Antibody Fv design against Neurocan core from Paramuricea clavata

The binder covers a helix rich in charged residues, together with the loops around it, on Neurocan core from Paramuricea clavata. All structures and binding changes here come from computer prediction, with no laboratory measurement behind them.

Target sequence: MCYIVGNKTSHDYLTWPEAEKKCQRIGNNGHLVSIHSQSQQNFIRSLQRRRESIPMWIGLNDLGTEANYKWTDESTYNYSNWASGQPDNYFRKEDCIHLVVGTGTWNDNNCHENKYSYICKAYNGMCIYAPLFIFKILHII

Starting Fv: VH: QVQLQESGPGLVKPSQTLSLTCTVSAYSSTSNIDWNWIRQHPGKGLEWIGYISEFGYTNYNPSLKSRVTISRDTSKNQFSLKLSSVTAADTAVYYCARYDIYYSADSWGQGTTLTVSS VL: DIQMTQSPSSLSASVGDRVTITCRASQNIYYLLAWYQQKPGKVPKPLIYSASNLYSGVPSRFSGSGSGTDFTLTISSLQPEDVATYFCHQDQRSPFTFGAGTKLELK

Predicted structure:
């Protein structure tokens, strides 16, 4: 499994749906990242730190049913790391989840009005990308 | 400005492999581009076949997946479609297209007609 | 798979008429819908990207609207050169899919 980390420059920022679309095209079975444990959260946070801890989209959303959070890769929602007081669903239009600036805790926000960097995951180890740093992690079988 | 042109045979016999090439001129590459094949059956709608990304990753329509190979030759600014074991049902106009993450399919080739006939 | 359902499959209208074509996605595609125009014997021509943005060179009588699952293409005043088949398209999620098309004819 490979992780593809978006650039820190604002002209490369995407809305949440654009980011998921890009993740699906960059790598085999690619999606915005899902997070299932504190150890995985710590690793993802370390990737965010390599981008100056900017806000970054992750695959969590409640777009199907309000407050029914799902990962885009269809993996089980079994772990959370919400920022204090989150999710707050401000204006009832905050259906997409990003890593908070500086901390990497989770916040819900508008999927279409905000552009952030992103973290993708993909499989098969064929993660080739010239302007992004790619991190390969040992896949537990 | 980018221009795409399909080339290949106009006629293929059943059970053979269709091989098409798309030549890309006025090329400008970014990480947000992928190269697609789309077909249109006579008097019908459009069917997406698959793509190859600027990174070399491929994705194919599940309905065709076992028969499709898309490849690229970056030294020639070309990408290719191979469709194996063709039947009359594969008779169509075949298009290559550039997809952009934001603009979608923003540049199309002019199409090439493939007929599968004995 | 995201199914794209266009309505109507065909229509006839007079020069100067307002024409409306609809497209429904089976899943939320946000604003990531494109419209294409295809004249007989020609390649599809890009009209609209991201639901409402005109491609360069597209006449201002064309407009698009909608988000989520329900989208509309509008021609404010039909011209003879607008006779074509119109397709909606999503490339948010593989497999990429097109609507079956709407054939527009003059009365």
């Amino acid at each position: 499994m490979c992780y593809i980390v978006g650039n820190k420059t604002s002209h490369d920022y995407l809305t949440w749906p654009e980011a998921e679309k890009k993740c699906q095209r960059i790598g085999n079975n690619g999606h915005l990242v899902s997070i299932h444990s504190q150890s995985q959260q710590n690793f993802i946070r370390s990737l965010q730190r390599r981008r100056e801890s900017i806000p970054m989209w992750i695959g969590l959303n409640d777009l199907g049913t309000e407050a029914n959070y799902k990962w885009t890769d269809e993996s089980t929602y079994n772990y959370s790391n919400w920022a204090s007081g989150q999710p707050d669903n401000y204006f009832r239009k905050e259906d997409c989840i990003h890593l908070v600036v500086g901390t990497g805790t989770w916040n819900d926000n508008n999927c279409h009005e905000n552009k952030y960097s992103y973290i993708c995951k993909a499989y098969n180890g064929m993660c080739i990308y010239a302007p992004l740093f790619i991190f390969k992690i040992l896949h537990i079988i | 400005q980018v221009q795409l042109q399909e080339s290949g045979p106009g006629l293929v016999k059943p059970s053979q492999t269709l091989s098409l090439t798309c030549t890309v001129s006025a090329y400008s590459s970014t990480s947000n581009i992928d190269w697609n094949w789309i077909r249109q059956h006579p008097g019908k709608g459009l069917e997406w076949i698959g793509y190859i990304s600027e990174f070399g990753y491929t994705n194919y329509n599940p309905s065709l997946k076992s028969r499709v190979t898309i490849s690229r030759d970056t030294s020639k600014n070309q990408f290719s479609l191979k469709l194996s074991s063709v039947t009359a049902a594969d008779t169509a106009v075949y298009y290559c297209a550039r997809y952009d993450i934001y603009y979608s399919a923003d540049s199309w080739g002019q199409g090439t007609t493939l007929t599968v006939s004995s | 798979d995201i199914q794209m359902t266009q309505s109507p499959s065909s229509l006839s209208a007079s020069v100067g008429d307002r024409v409306t074509i609809t497209c429904r996605a089976s899943q939320n595609i946000y604003y990531l819908l494109a419209w294409y125009q295809q004249k007989p014997g020609k390649v599809p021509k890009p009209l609209i990207y991201s639901a409402s943005n005109l491609y360069s060179g597209v006449p201002s009588r064309f407009s698009g609207s909608g988000s989520g699952t329900d989208f509309t293409l509008t021609i404010s005043s039909l011209q003879p050169e607008d006779v074509a088949t119109y397709f909606c398209h999503q490339d948010q999620r593989s497999p990429f899919t097109f609507g079956a098309g709407t054939k527009l004819e003059l009365k």

Binder residues carry H: (heavy) or L: (light), and target residues have no prefix. Numbering runs sequentially along each chain. Each candidate is made from the baseline, the best design so far, and compared with it.

1. H:S104G removes a CDR-H3 side chain that only grazes K21. The predicted verdict is an equivalent binder, and the baseline stays. Glycine makes no lasting contact, and a few contacts shift elsewhere, suggesting that the serine contributes little.

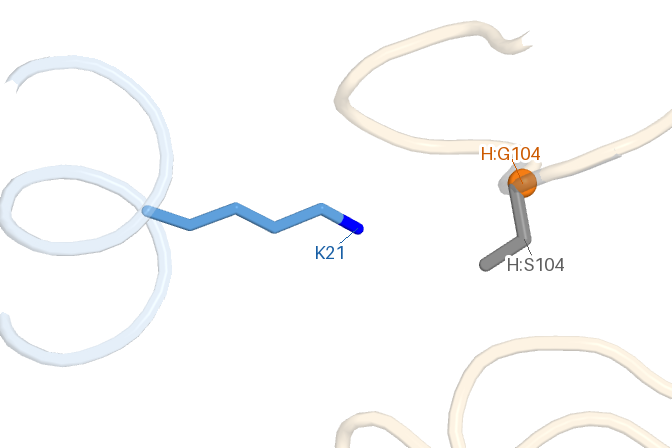
H:S104G beside K21, with the old side chain gray, the new one orange and the target blue, as in all close-ups. Each close-up shows one of several predicted models, with close polar atoms joined by dashes; a bond that most other predictions lack is treated as absent in the text.

2. L:D91W replaces a CDR-L3 aspartate that forms salt bridges with K21 and R25 and a backbone hydrogen bond to R25. The predicted consequence for complex formation is a large loss. No reliable complex emerges, probably because a bulky neutral ring cannot pair with two positive side chains.

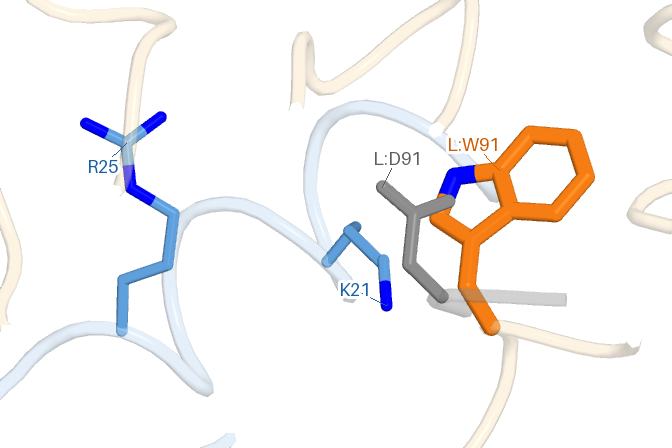
L:D91W beside K21 and R25.

3. H:Y51G+L:Y30N+L:D91G changes the same aspartate and two tyrosines. H:Y51 in CDR-H2 lies against R25 and hydrogen-bonds to the Q24 backbone, while L:Y30 in CDR-L1 covers W16, P17 and L63. The combination is computed to be very detrimental, with no dependable placement on the target. Losing two rings and a charge is a plausible cause, though their shares are unknown.

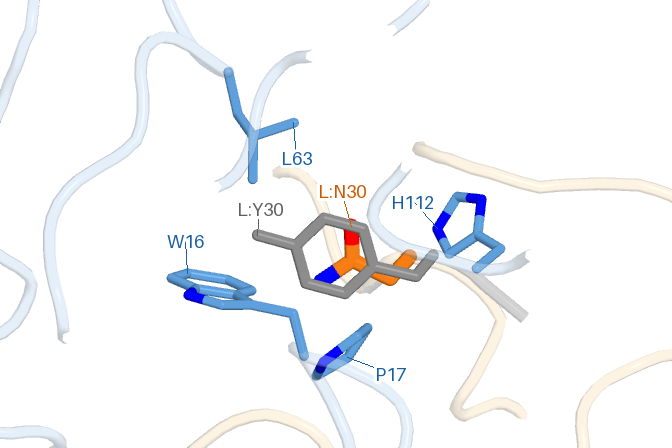
L:Y30N laid onto the earlier design's pose, near W16, P17, L63 and H112.

4. L:L32F enlarges a CDR-L1 residue resting on P17. All told, the variant is predicted to bind more strongly, and it becomes the baseline. The ring reaches P17, E18 and K21, and L:Y31 gains a hydrogen bond to E18. Wider coverage of the helix may outweigh the contacts lost with W16, Q24 and R25.

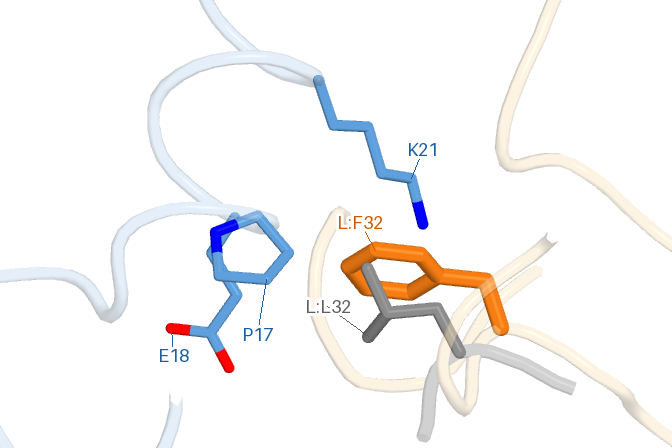
L:L32F beside P17, E18 and K21.

5. L:Q92Y changes a CDR-L3 glutamine that skims K21 and Q24. In predicted binding, this candidate is no different from the baseline and is not kept. The tyrosine settles against P17, apparently adding too little to matter.

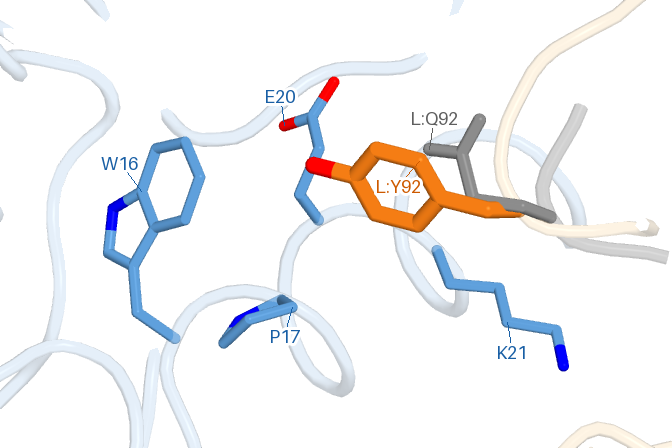
L:Q92Y near W16, P17, E20 and K21.

6. L:R93Y replaces the neighboring arginine, which only brushes Q24. The predicted verdict is an impaired binder. The tyrosine makes fuller contact with Q24, so contacts do not explain the decline; losing the positive charge may matter.

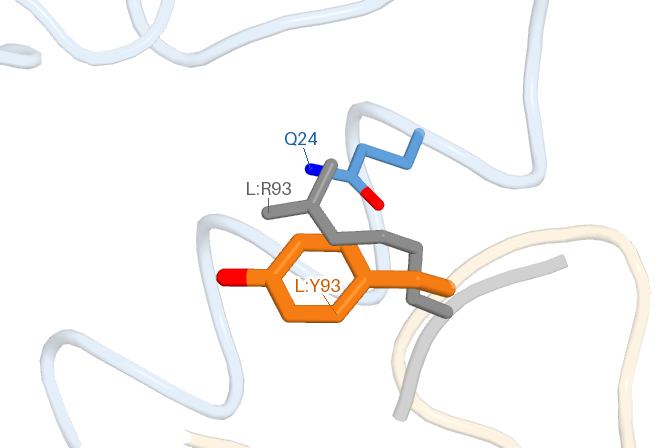
L:R93Y beside Q24.

7. H:D34T+L:Y30W+L:F96Y alters two partners of R25: H:D34 in CDR-H1 forms a salt bridge with it, and L:F96 in CDR-L3 lies against it. L:Y30 currently touches P17, L63 and H112. Complex formation shows a predicted gain, and all three mutations are carried forward. H:T34 rests against R25, L:Y96 adds a hydrogen bond to it, and L:W30 covers W16, P17 and L63. The new hydroxyl and broader ring may offset the lost salt bridge, but no mutation is isolated.

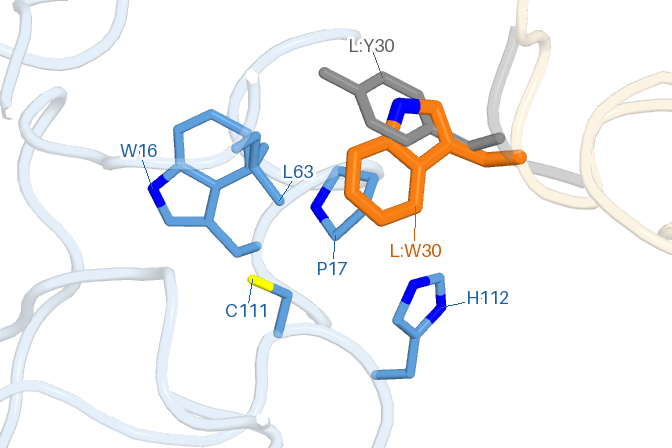
L:Y30W near W16, P17, L63, C111 and H112.

8. H:D100Y+L:Y31F changes a CDR-H3 aspartate at the fringe of R25 and a CDR-L1 tyrosine that hydrogen-bonds to T15 and touches H112. The pair is computed to be highly detrimental, and the complex cannot be modelled reliably. Losing the hydroxyl could be responsible, as could replacing an acid near R25 with a large ring.

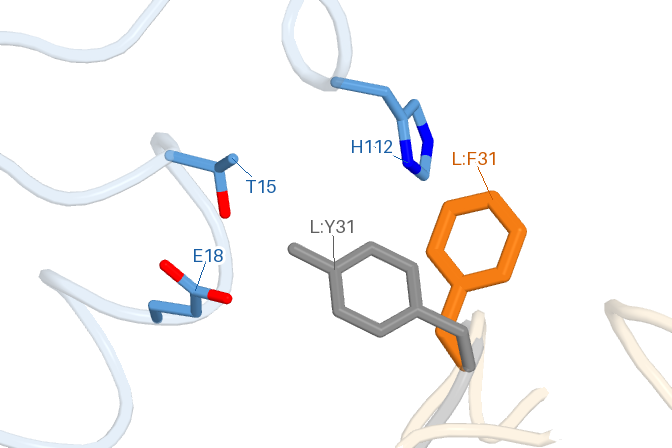
L:Y31F laid onto the earlier design's pose, near T15, E18 and H112.

9. H:Y99W enlarges a CDR-H3 residue in marginal contact with R25. Overall, the variant is predicted to bind much more weakly. The tryptophan presses against R25, and H:Y57 picks up N124. These added contacts do not explain the loss, though the larger ring may disturb the groups surrounding R25.

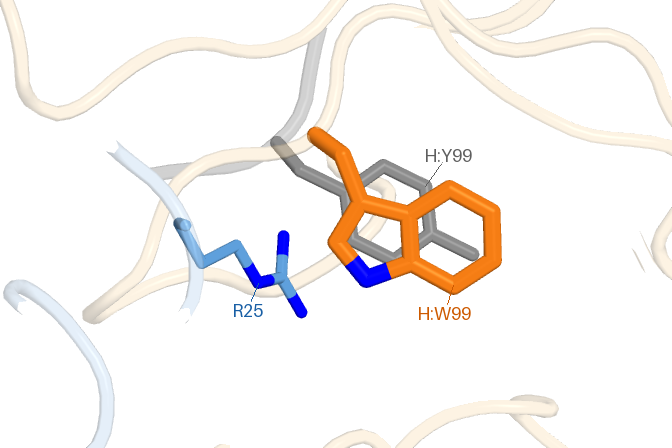
H:Y99W beside R25.

10. H:F55I changes a CDR-H2 ring lying against I26, I128 and L132. Predicted binding is about the same as the baseline's, so phenylalanine stays. Isoleucine contacts I26 and M126, suggesting that this nonpolar patch accepts either hydrophobic shape.

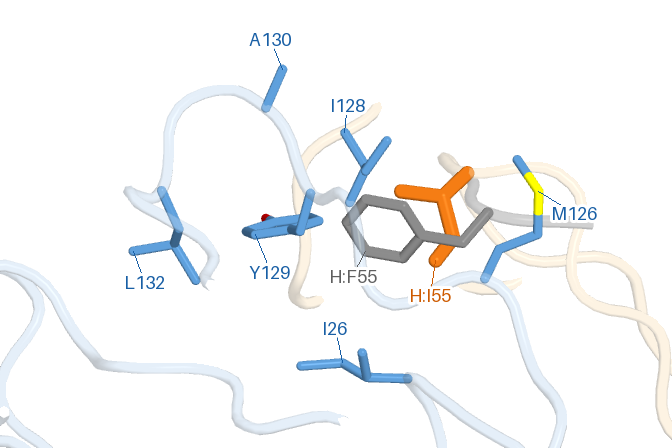
H:F55I near I26, M126, I128 and L132.

11. L:Q92Y returns on a baseline that now includes the mutations from candidate 7, where the glutamine only grazes Q24. The predicted verdict is an improved binder, and the tyrosine is kept. It merely skims P17, K21 and Q24, while L:Y31 loses contact with H112, so contacts offer little explanation. The contrast with candidate 5 suggests that its value depends on the surrounding residues.

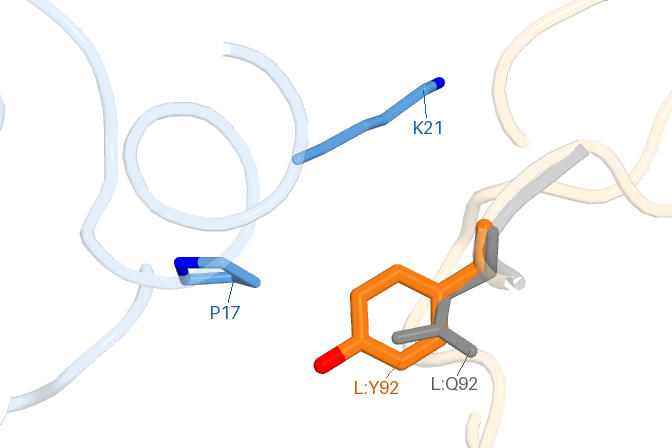
L:Q92Y near P17 and K21.

12. H:Y102F+L:F32V removes the hydroxyl from a CDR-H3 ring on L14 and E18, and shrinks the residue spanning P17, E18 and K21. The predicted effect on complex formation is a gain, and both mutations enter the baseline. H:F102 keeps the same partners, while L:V32 retains only K21. H:I101 reaches L14 and L:W30 reaches N61 and E94, although L:Y31 loses contact with E18. The pair may let the loops settle more closely, but neither mutation can be credited alone.

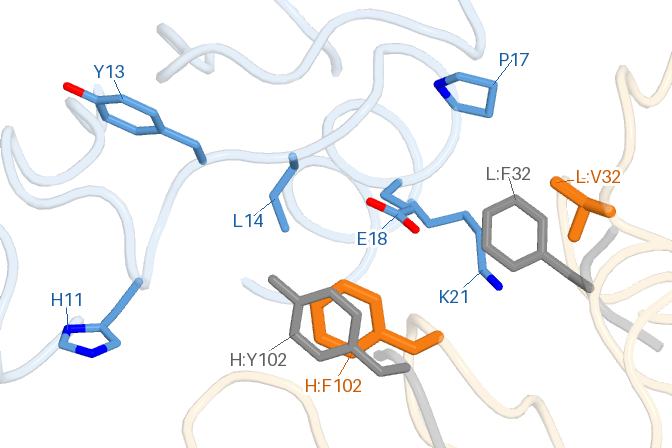
H:Y102F+L:F32V near L14, P17, E18 and K21.

13. H:F102M+L:Y92D+L:R93T changes the ring on L14 and E18 and two CDR-L3 residues. In this baseline, L:Y92 lies against W16 and E20, while L:R93 forms salt bridges with E20 and E74 and hydrogen bonds with T72. The set is computed to be very detrimental. H:M102 just brushes E18, L:D92 just brushes Q24, and L:T93 has no persistent partner. Losing both rings and the charge pairing probably contributes, and an aspartate near E20 may add repulsion.

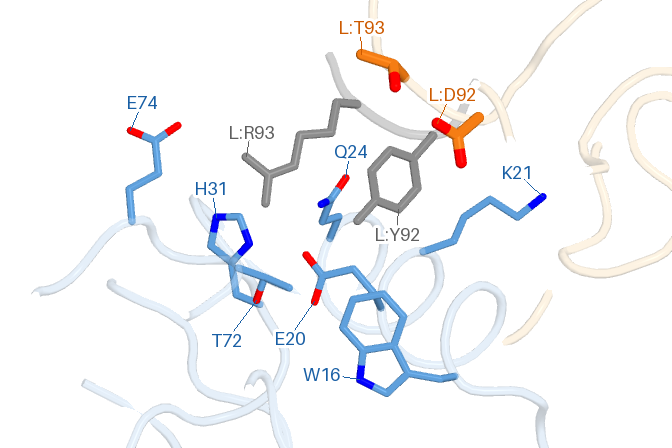
L:Y92D+L:R93T near W16, E20, T72 and E74.

14. L:S94N changes a CDR-L3 serine with only a glancing contact to Q24. On balance, the variant is predicted to bind no differently and is not kept. Asparagine is equally peripheral, which probably explains the tolerance.

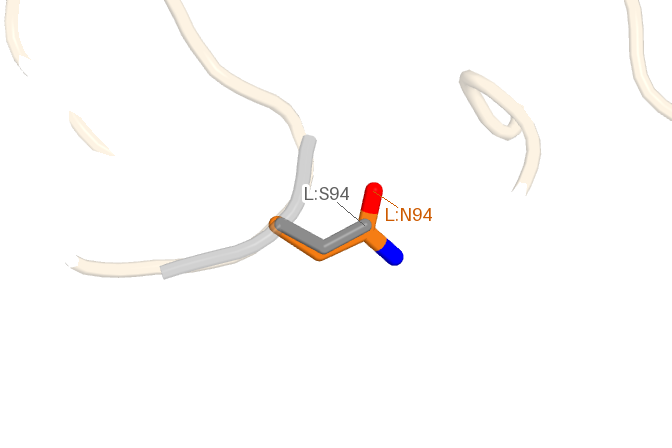
L:S94N, with no target residue close enough to be drawn.

15. H:D100N+L:Y31Q+L:Y96E neutralizes an aspartate skimming K21 and R25 and replaces two tyrosines. L:Y31 hydrogen-bonds to T15 and covers P17 and H112, while L:Y96 lies against R25 and hydrogen-bonds to it. This candidate is predicted to be a far weaker binder than the baseline. H:N100 has no stable contact, L:Q31 holds only H112, with a hydrogen bond, and L:E96 forms a salt bridge with R25. The new polar contacts apparently cannot repay the combined losses.

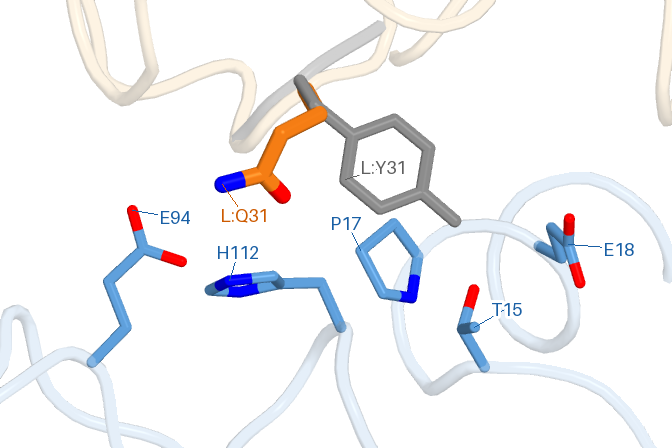
L:Y31Q near T15, P17 and H112.

16. L:Y92H puts a smaller, more polar ring in place of the tyrosine on W16 and E20. The predicted verdict is an impaired binder. Histidine only grazes Q24, and L:V32 loses K21. Tyrosine's longer reach probably suits this spot in the current baseline.

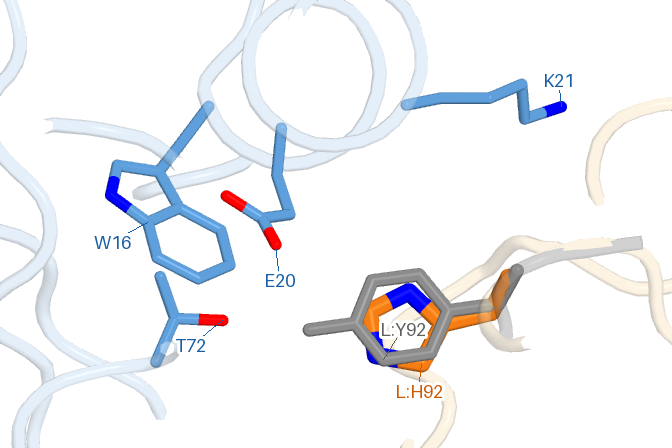
L:Y92H near W16, E20, K21 and T72.

17. H:Y57R+H:S104D+L:Y31K places charges at a CDR-H2 tyrosine on G27 and N28, the serine beside K21, and the tyrosine on T15, P17 and H112. The predicted result for complex formation is a loss. H:D104 gains a salt bridge with K21, but H:R57 retains only G27, L:K31 retains only H112, and L:Y96 no longer lies against R25. Lost aromatic coverage may outweigh the added charge pair.

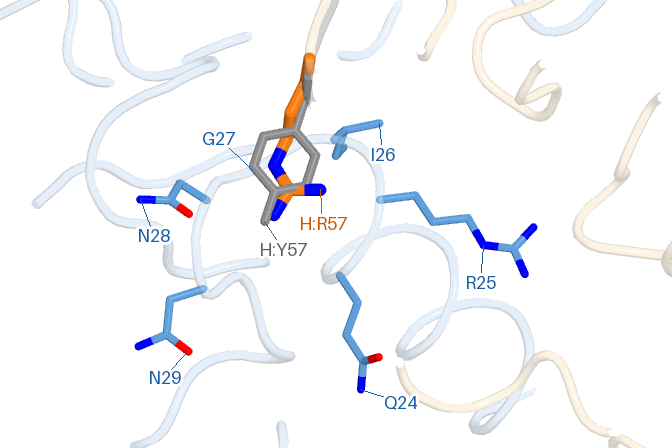
H:Y57R near R25, I26, G27 and N28.

The best design overall is candidate 12, which differs from the start by H:D34T+H:Y102F+L:Y30W+L:L32V+L:Q92Y+L:F96Y. It is predicted to bind far better than the starting Fv, with a confidently modelled interface.

Final Fv: VH: QVQLQESGPGLVKPSQTLSLTCTVSAYSSTSNITWNWIRQHPGKGLEWIGYISEFGYTNYNPSLKSRVTISRDTSKNQFSLKLSSVTAADTAVYYCARYDIFYSADSWGQGTTLTVSS VL: DIQMTQSPSSLSASVGDRVTITCRASQNIWYVLAWYQQKPGKVPKPLIYSASNLYSGVPSRFSGSGSGTDFTLTISSLQPEDVATYFCHQDYRSPYTFGAGTKLELK

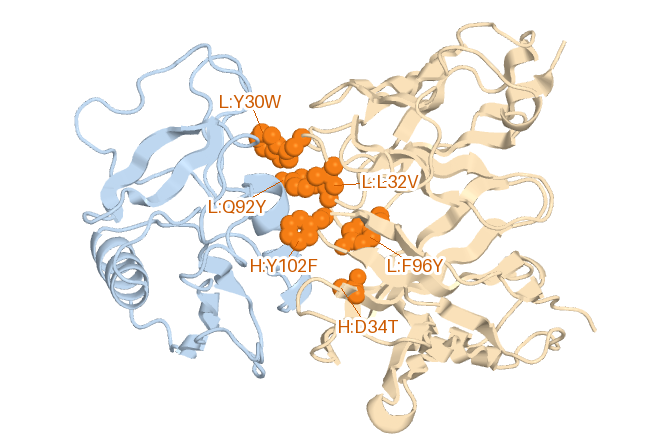
The final complex, with the target pale blue, the binder pale orange and the changed side chains as orange spheres.

The predictions favor a binder centered on the target's K21 and R25, with aspartate at L:91 pairing with both. H:Y51, H:T34 and L:Y96 surround R25, H:I101 lies along K21 and K22, and H:S31 and H:N32 hydrogen-bond to K22. The acidic E20 and E74 suit arginine at L:93.

Around this core, the predictions favor aromatic side chains: L:W30 on W16 and P17, L:Y92 on W16 and E20, L:Y31 on P17 and H112 with a hydrogen bond to T15, and H:F102 on L14 and E18. Valine serves at L:32 alongside H:F102, and the I26 patch accepts phenylalanine or isoleucine at H:55.

They argue against replacing L:D91 or L:R93, enlarging H:Y99 to tryptophan, and exchanging interface rings for small or charged residues, even where a salt bridge results. H:D100 and L:Y31 are best left alone, although that evidence comes only from combined mutations.